# Mutating a minibinder against the transcriptional repressor MprA

The target is the transcriptional repressor MprA from Methanobrevibacter woesei.

Target sequence: MKKAEDVIEETPFLITHIISIHKTHDIFLNKFIKESGIKPSQYYMLLYLNENKDFNQSEIAACCLMDRCGVSRAFKEFEEKGIITREISKESKREYDVSLTEKGQKIVDFLLSKEFEWEEEICDNFDIDSDELHRIMAQFSRLSVDFNKKRYSKK

Starting binder sequence: SPSYLIDAAEEIDVNDDDDVDELDEITLEALNSDDGPIGFRVLIISGLKSMKRAIGIFRLQANPKIAKRLNEYRKEWKREKHGEKK

Co-folded model of the target and the binder:
């Protein structure tokens, strides 16, 4: 019988590949997230914190699809594990100033490196430059937008 | 026959990290089976169910400041992997 990867090659609609790539990427990354001692939902929180010092807990909850209690529990766990530090904001006692520690930064750097290794490993197996693949996919996306705008623009 | 994995994947409503783990294990079992059509079907079902939780990473990239920093990180990472060998 054919394997799943062989059936994928026979798939008639291009758009279906986005779903299979998304899910297999999720599985790959989730294994490394668990190895880092955190949960998949917590990884996105760390990415937000790494790039946005001004985020409050409500903004993080909205971005991570968590309630405020879930965010609060994750922050407490991160403090206990030495991943973040928290201080009550000088500007508002209802908010925290949150910072990644050196340990937290190393987790983020490791997981981001796995994101990019995933792309490079796939591209290397097919002798494709990952920057060229990015360009092709971006162009495909732009054309898709353009087709909709041309077809469904109000005149 | 791994067809029971289709029903297992269909029954999961992905709400927390434990649900993610369960769906990932079902999907891997289906992908490793000798029944390619069932493996592919489970992969698509699980992929669609997982899209709900992908919103976080997509919102990150919709912020231009964050997207710029992640792109800079990617370029630096590639340079270190390729440019420092002798």
């Amino acid at each position: 019988m054919k394997k799943a990867e062989d059936v994928i090659e026979e798939t008639p609609f291009l758009i279906t590949h986005i779903i299979s790539i998304h899910k297999t990427h999720d599985i790959f990354l989730n294994k490394f997230i668990k190895e880092s001692g955190i949960k998949p939902s917590q990884y996105y929180m760390l990415l937000y914190l790494n790039e946005n010092k001004d985020f409050n807990q409500s903004e993080i909850a909205a971005c991570c699809l968590m309630d405020r209690c879930g965010v609060s529990r994750a922050f407490k766990e991160f403090e206990e594990k030495g991943i973040i530090t928290r201080e009550i904001s000088k500007e508002s006692k209802r908010e925290y100033d949150v910072s990644l520690t050196e340990k937290g930064q190393k987790i983020v750097d490791f997981l981001l490196s796995k994101e990019f290794e995933w792309e490079e490993e796939i591209c290397d197996n097919f002798d494709i430059d990952s920057d060229e693949l990015h360009r092709i996919m971006a162009q495909f996306s732009r054309l898709s937008v353009d087709f909709n705008k041309k077809r469904y623009s109000k005149k | 026959s791994p067809s029971y994995l289709i029903d297992a994947a269909e029954e999961i409503d992905v709400n927390d990290d434990d649900d993610v783990d369960e769906l990932d294990e079902i999907t891997l079992e289906a992908l490793n089976s000798d029944d390619g059509p069932i493996g592919f079907r489970v992969l698509i079902i699980s992929g669609l169910k997982s899209m709900k939780r992908a919103i976080g990473i997509f919102r990150l990239q919709a912020n231009p400041k964050i997207a710029k920093r992640l792109n800079e990180y990617r370029k630096e990472w590639k340079r270190e992997k390729h440019g420092e060998k002798k």

All structures and binding effects here were computed, not measured.

## 1. Ile38→Val + Ile57→Leu

The mutant's predicted grip on the target tightened relative to the starting design. Both mutations sat in binder helix 3. Position 38 had no consistent target contact before or after, and Leu57 lay against the target's Tyr44 just as isoleucine had. Leucine may have fitted the ring better, but the contacts did not explain the gain. Both mutations were kept.

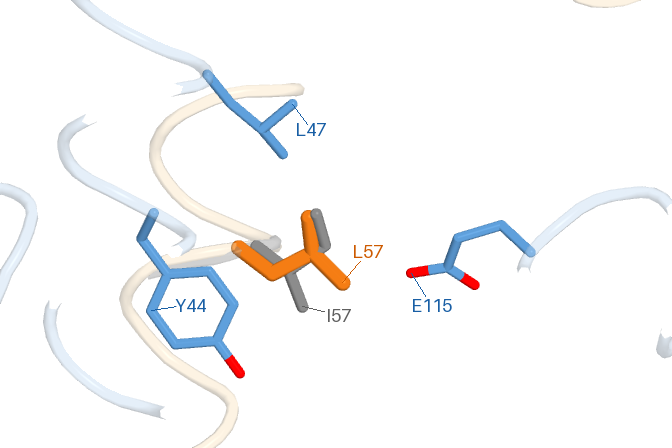
Ile57→Leu near target Tyr44 and Leu47, with the old side chain gray, the new one orange and target residues blue. The close-ups each come from a single predicted structure, whose polar contacts are dashed; only those that persist from model to model count as bonds in the text.

## 2. Phe40→Leu + Leu70→Gln

This mutant showed poorer predicted binding than the best design so far. In helix 3, Phe40 had covered the target's Val7, Ile8 and Thr16, whereas the smaller leucine missed Thr16. In helix 4, polar Gln70 gave up leucine's contact with target Leu112 and only grazed Glu51 and Phe116. Either loss of nonpolar contact could have been responsible.

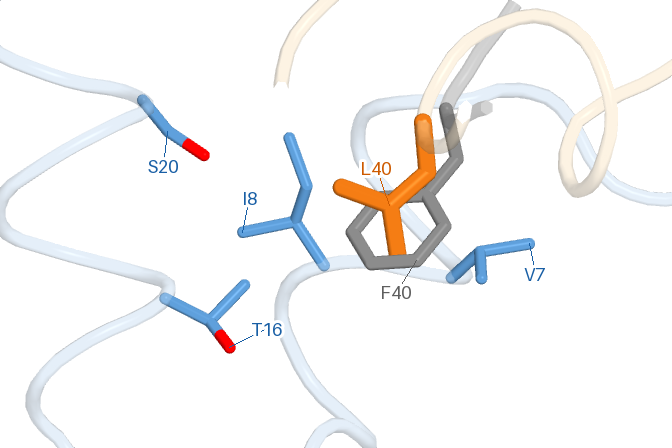
Phe40→Leu beside target Val7, Ile8, Thr16 and Ser20.

## 3. Asp17→Glu + Ser46→Gln

Here the mutations lowered predicted binding. Glu17 in helix 2 kept aspartate's hydrogen bonds to target Ser41 but lost touch with Pro40, perhaps because it was too long. Position 46 in helix 3 stayed against target Lys23. Elsewhere, binder Arg74 lost its salt bridge to target Glu119, while binder Arg53 gained one to Asp26 but approached the like-charged Lys23.

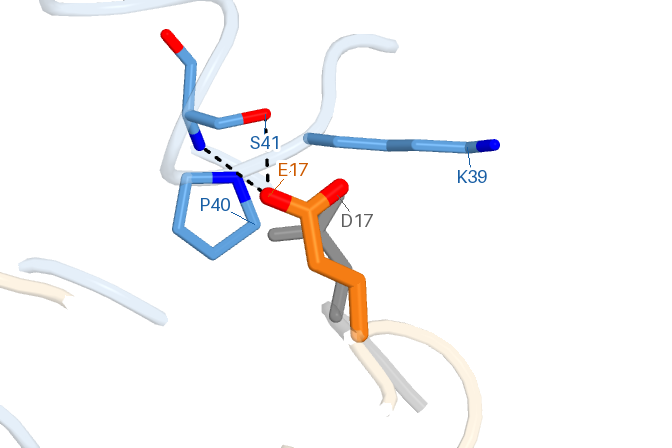
Asp17→Glu beside target Lys39, Pro40 and Ser41.

## 4. Gly36→Val + Phe40→Lys + Ile66→Arg

On this prediction, binding would be much weaker, and the binder could not be placed reliably. Gly36, at the start of helix 3, had made a backbone hydrogen bond with target Lys2, and Ile66 in helix 4 had touched target Glu51. Burying Lys40's charge against the target's Val7 and Ile8 was a plausible problem, as was crowding by Val36.

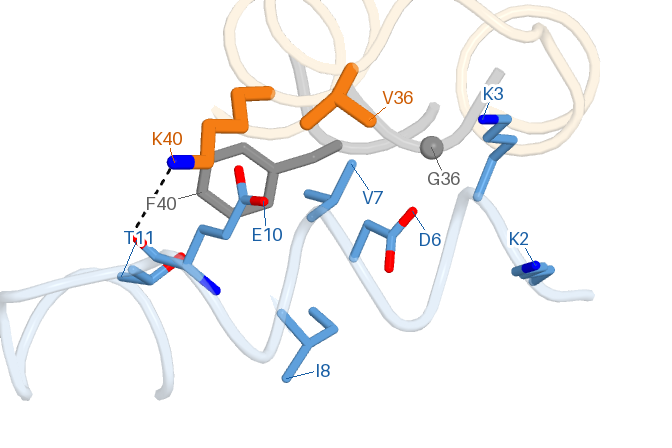
Phe40→Lys and Gly36→Val with target residues including Lys2, Val7 and Ile8.

## 5. Leu31→Trp + Arg59→Leu + Tyr73→Arg

Under these mutations, predicted affinity moved upward. In helix 2, Leu31 had only brushed target Ala4, while the larger tryptophan reached Ala4, Glu5 and Ile8. Leu59 in helix 3 kept contact with target Cys63 but lost arginine's hydrogen bond to the Ala62 backbone.

In helix 4, Arg73 traded tyrosine's hydrogen bonds with target Asp109 for a salt bridge to Glu51, while still lying against Leu112 and Phe116. A long stem with a positive tip seemed suited to that mix of greasy and acidic neighbors, though no mutation was isolated. All three were carried forward.

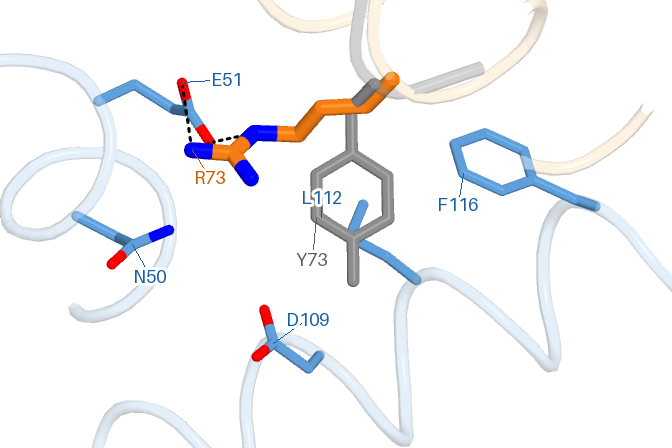
Tyr73→Arg among target Glu51, Asp109, Leu112 and Phe116.

## 6. Gly47→Gln + Leu60→Tyr + Arg69→Tyr

The way I read the prediction, this was a large loss for binding, with no trustworthy bound structure. In helix 3, Gly47 had sat close to the target's Ile19, His22 and Lys23, and Leu60 against Leu47, so larger side chains may have lacked room. Tyr69 in helix 4 also removed the charge behind a salt bridge to target Glu51.

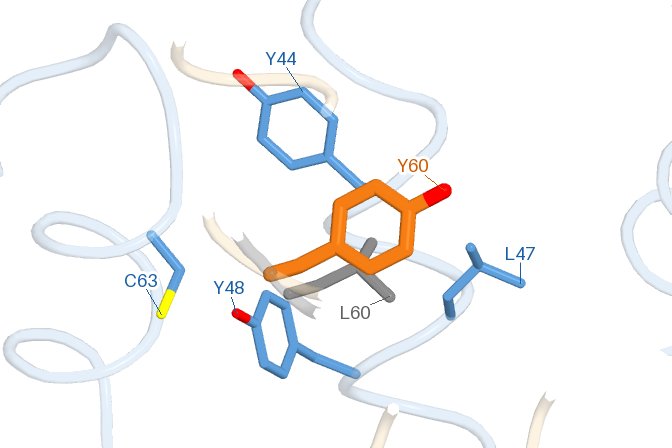
Leu60→Tyr near target Tyr44, Leu47, Tyr48 and Cys63.

## 7. Asp17→Gly + Lys52→Met + Leu60→Phe

The modelled grip on the target loosened. Gly17 lost aspartate's contacts with target Lys39 and Pro40 and its hydrogen bond to Ser41. In helix 3, Met52 dropped lysine's contact with target Leu65, while Phe60 still met Leu47. The losses at 17 and 52 looked the likelier causes, despite new contacts from binder Met51.

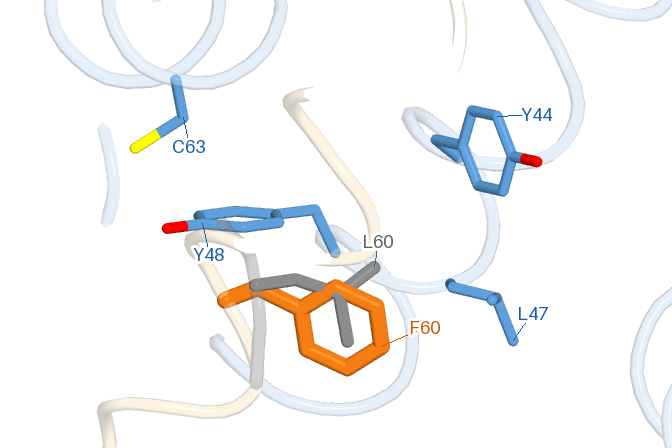
Leu60→Phe near target Tyr44, Leu47, Tyr48 and Cys63.

## 8. Asp24→Leu + Leu28→Ile + Leu59→Met

This mutant showed far poorer predicted binding, and its position on the target was uncertain. Asp24 in helix 2 had formed a salt bridge with target Lys23 and a hydrogen bond with Asn30, neither possible for a leucine side chain. I suspected that more than the conservative swaps at 28 and 59, which had touched target Ile27 and Cys63, respectively.

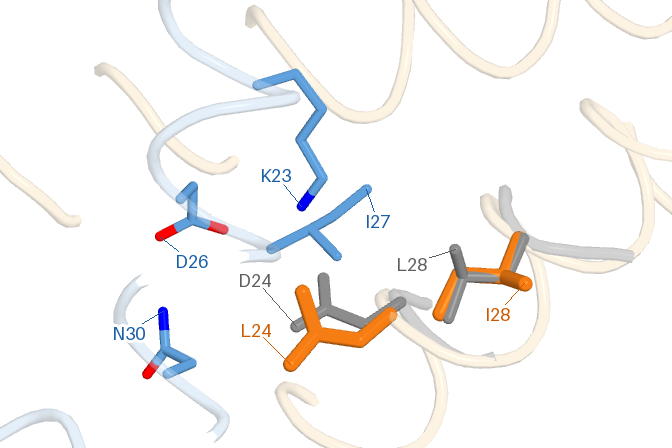
Asp24→Leu and Leu28→Ile near target Lys23, Asp26, Ile27 and Asn30.

## 9. Leu43→Phe + Met51→Pro + Arg69→Met

Here the mutations sharply lowered predicted binding. Phe43 in helix 3 kept leucine's target partners, Ser20, Lys23 and Thr24. Pro51 lost methionine's contact with target His22 and, lacking a backbone NH, may have distorted the same helix. Met69 still touched target Glu51, but without arginine's salt bridge or hydrogen bond.

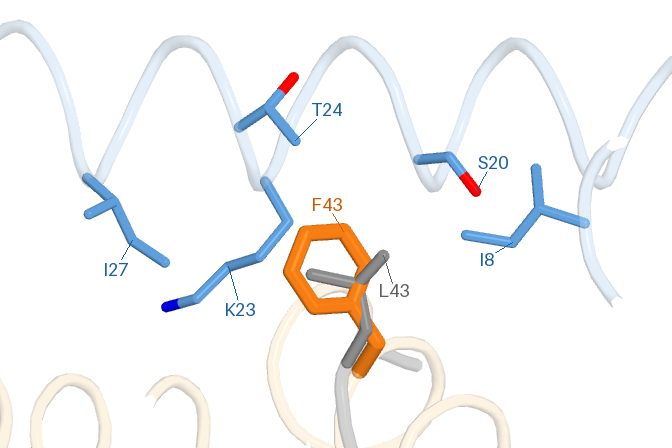
Leu43→Phe among target Ser20, Lys23, Thr24 and Ile27.

## 10. Asp24→Lys + Leu48→Asp + Arg73→Ala

On this prediction, binding would be far weaker, and no dependable complex emerged. Each mutation offered a possible reason. Lys24 put a positive charge where aspartate had paired with target Lys23. Asp48 in helix 3 replaced a leucine that had rested on the target's hydrophobic Ile19. Ala73 could not supply arginine's salt bridge to target Glu51.

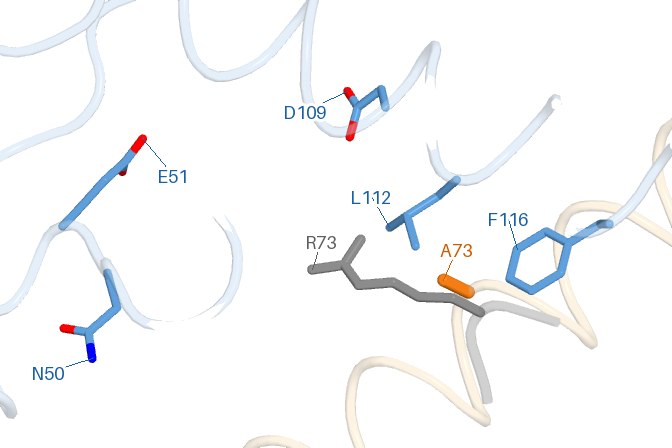
Arg73→Ala near target Glu51, Asp109, Leu112 and Phe116.

## 11. Asp35→Tyr + Ser50→Asp + Arg74→Asn

Under these mutations, computed affinity moved steeply downward. Loop residue 35 went from skimming target Lys2 to resting on Met1. Asp50 in helix 3 turned serine's hydrogen bond with target Lys23 into a salt bridge, but sat near the negative Asp26.

Asn74 in helix 4 kept target Phe116 but lost His134 and the salt bridge to Asp131, and binder Lys78 lost its bridge to Asp129. Repulsion and lost charge pairs probably outweighed the new bridge.

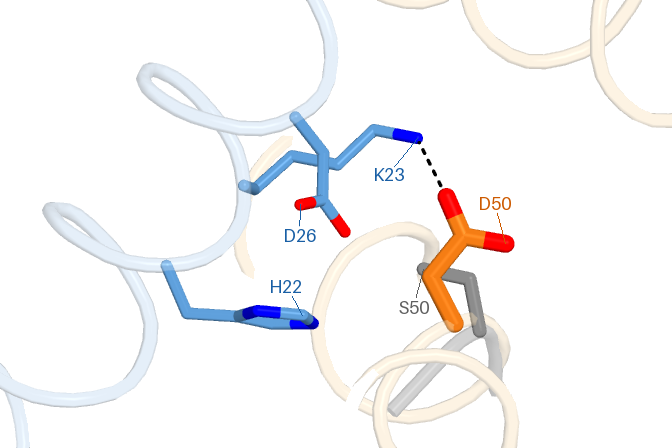
Ser50→Asp beside target His22, Lys23 and Asp26.

## 12. Ser46→Ala + Ala54→Ser + Gly56→Pro

As I read the model, this trio in helix 3 was a gain for binding. Ala46 stayed against target Lys23. Ser54 hydrogen-bonded to target His22, which alanine had only grazed. Pro56 exchanged glycine's backbone hydrogen bond with target Cys63 for contacts with Tyr44 and Cys64. The added hydroxyl and the rigid ring were both plausible contributors, and all three mutations were kept.

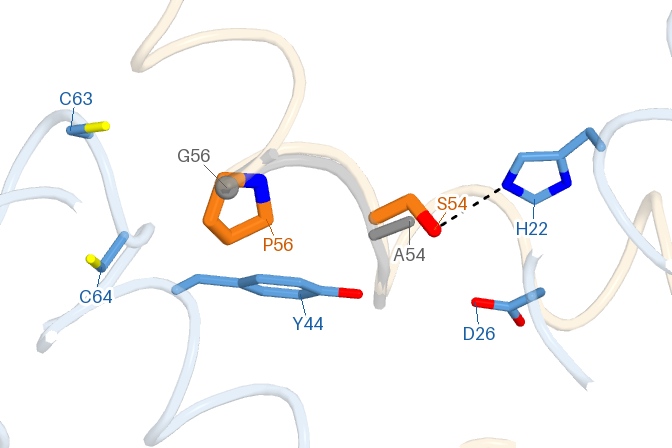
Gly56→Pro and Ala54→Ser near target His22, Tyr44, Cys63 and Cys64.

## 13. Phe40→His + Ala46→His + Lys78→Ala

The mutant's predicted grip loosened greatly. The more polar His40 kept target Val7 and Ile8 but missed Thr16. His46 remained against target Lys23, though binder Asp24 lost its salt bridge to that lysine, possibly through crowding. Ala78 in helix 4 gave up salt bridges to target Asp129 and Asp131 and a hydrogen bond to Ser130.

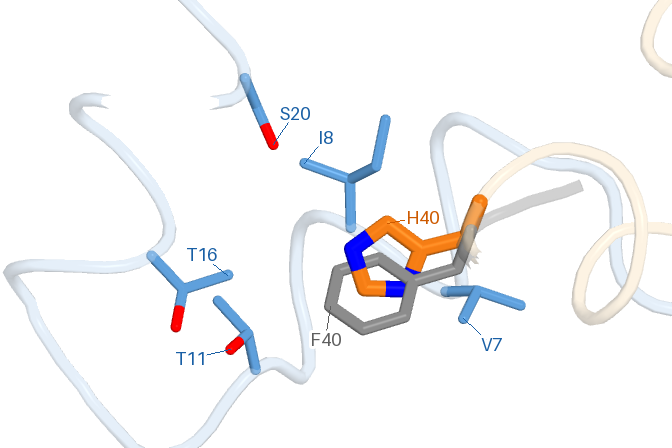
Phe40→His beside target Val7, Ile8, Thr11 and Thr16.

## 14. Phe40→Leu + Pro56→Tyr

This mutant showed much poorer modelled binding. Leu40 again fell short of target Thr16, and binder Ile44 lost contact with target Ile19. Tyr56 kept proline's target partners and added Leu65. That extra reach did not rescue the pair, and the blame could not be divided between them.

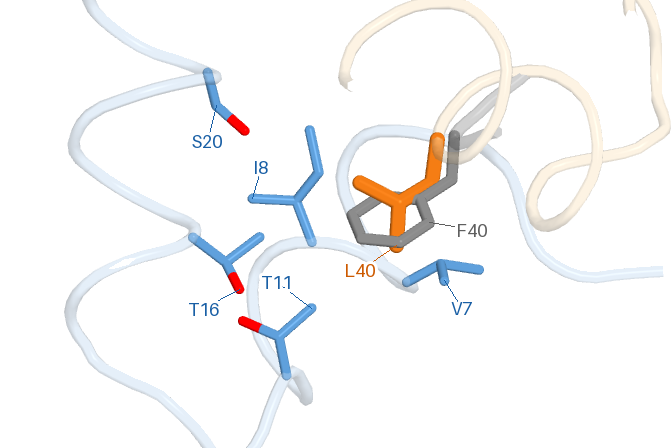
Phe40→Leu beside target Val7, Ile8, Thr11 and Thr16.

## 15. Asp17→Glu + Pro56→Leu

Here the pair lowered predicted binding. Glu17 again lost target Pro40, and this time also the hydrogen bond to the Ser41 backbone. Leu56 added target Met45 and Cys63 to proline's contacts. Either the poorer fit at 17 or the loss of proline's rigidity might have outweighed those additions.

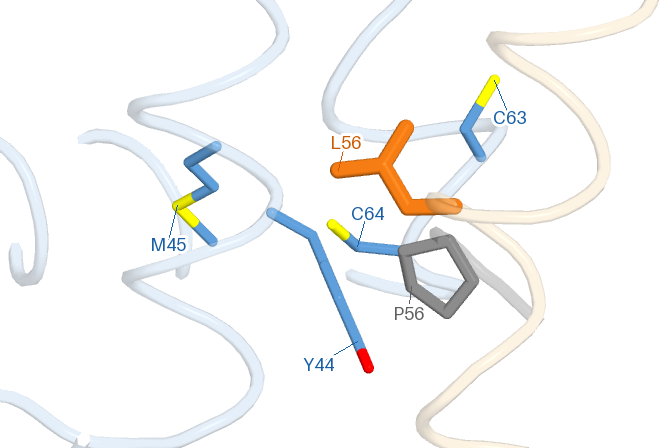
Pro56→Leu among target Tyr44, Met45, Cys63 and Cys64.

## 16. Met51→Ile + Ile66→Met + Arg73→Lys

On this prediction, binding would be about the same. Ile51 still touched target His22, and Met66 kept target Tyr48 and Asn52 while exchanging Glu51 for Phe55. Lys73 preserved the Glu51 salt bridge and Phe116 contact, but not a bridge arginine had by then formed with target Asp109. These swaps seemed tolerated together, but were not carried forward.

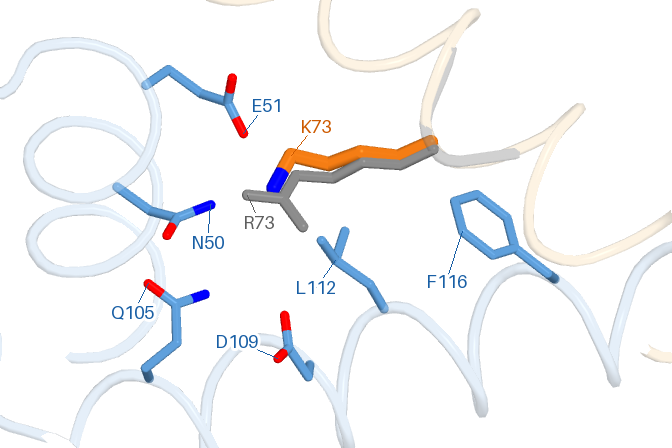
Arg73→Lys among target Glu51, Asp109, Leu112 and Phe116.

## The final design

Mutant 12 was the best overall, with far better predicted binding than the start and a confidently modelled interface. It carried Leu31→Trp + Ile38→Val + Ser46→Ala + Ala54→Ser + Gly56→Pro + Ile57→Leu + Arg59→Leu + Tyr73→Arg. In this model, Trp31 lay against target Thr24 and Ile27, so its exact placement was uncertain.

Final binder sequence: SPSYLIDAAEEIDVNDDDDVDELDEITLEAWNSDDGPVGFRVLIIAGLKSMKRSIPLFLLQANPKIAKRLNERRKEWKREKHGEKK

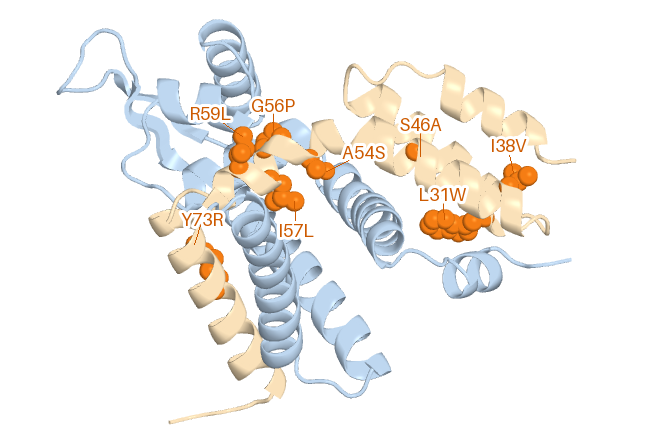
The final complex, with the target pale blue, the binder pale orange and side chains changed from the start as orange spheres.

## What the predictions favor on MprA

Mutations always came in groups, so these preferences are inferences. Along helix 3, the predictions favored nonpolar coverage: Phe40 on the target's Val7, Ile8 and Thr16, Leu48 on Ile19, Pro56 and Leu57 on Tyr44, and Leu60 on Leu47. Small residues suited binder positions 46 and 47, and neutral serines at 50 and 54 hydrogen-bonded to target Lys23 and His22.

On either side, they favored matching polar groups. Helix 2 did best with aspartate at 17, facing target Ser41, and at 24, facing Lys23 and Asn30. Helix 4 needed long positive side chains, at 69 and 73 for target Glu51 and at 74 and 78 for the Asp129 and Asp131 region.

The predictions argued against replacing Phe40 with something smaller or more polar, putting charge on hydrophobic patches, adding an acid near target Asp26, or removing those salt bridges. Proline belonged to the favored design at 56 but appeared in a large predicted loss at 51, and bulkier residues at 56 added contacts without improving their mutants.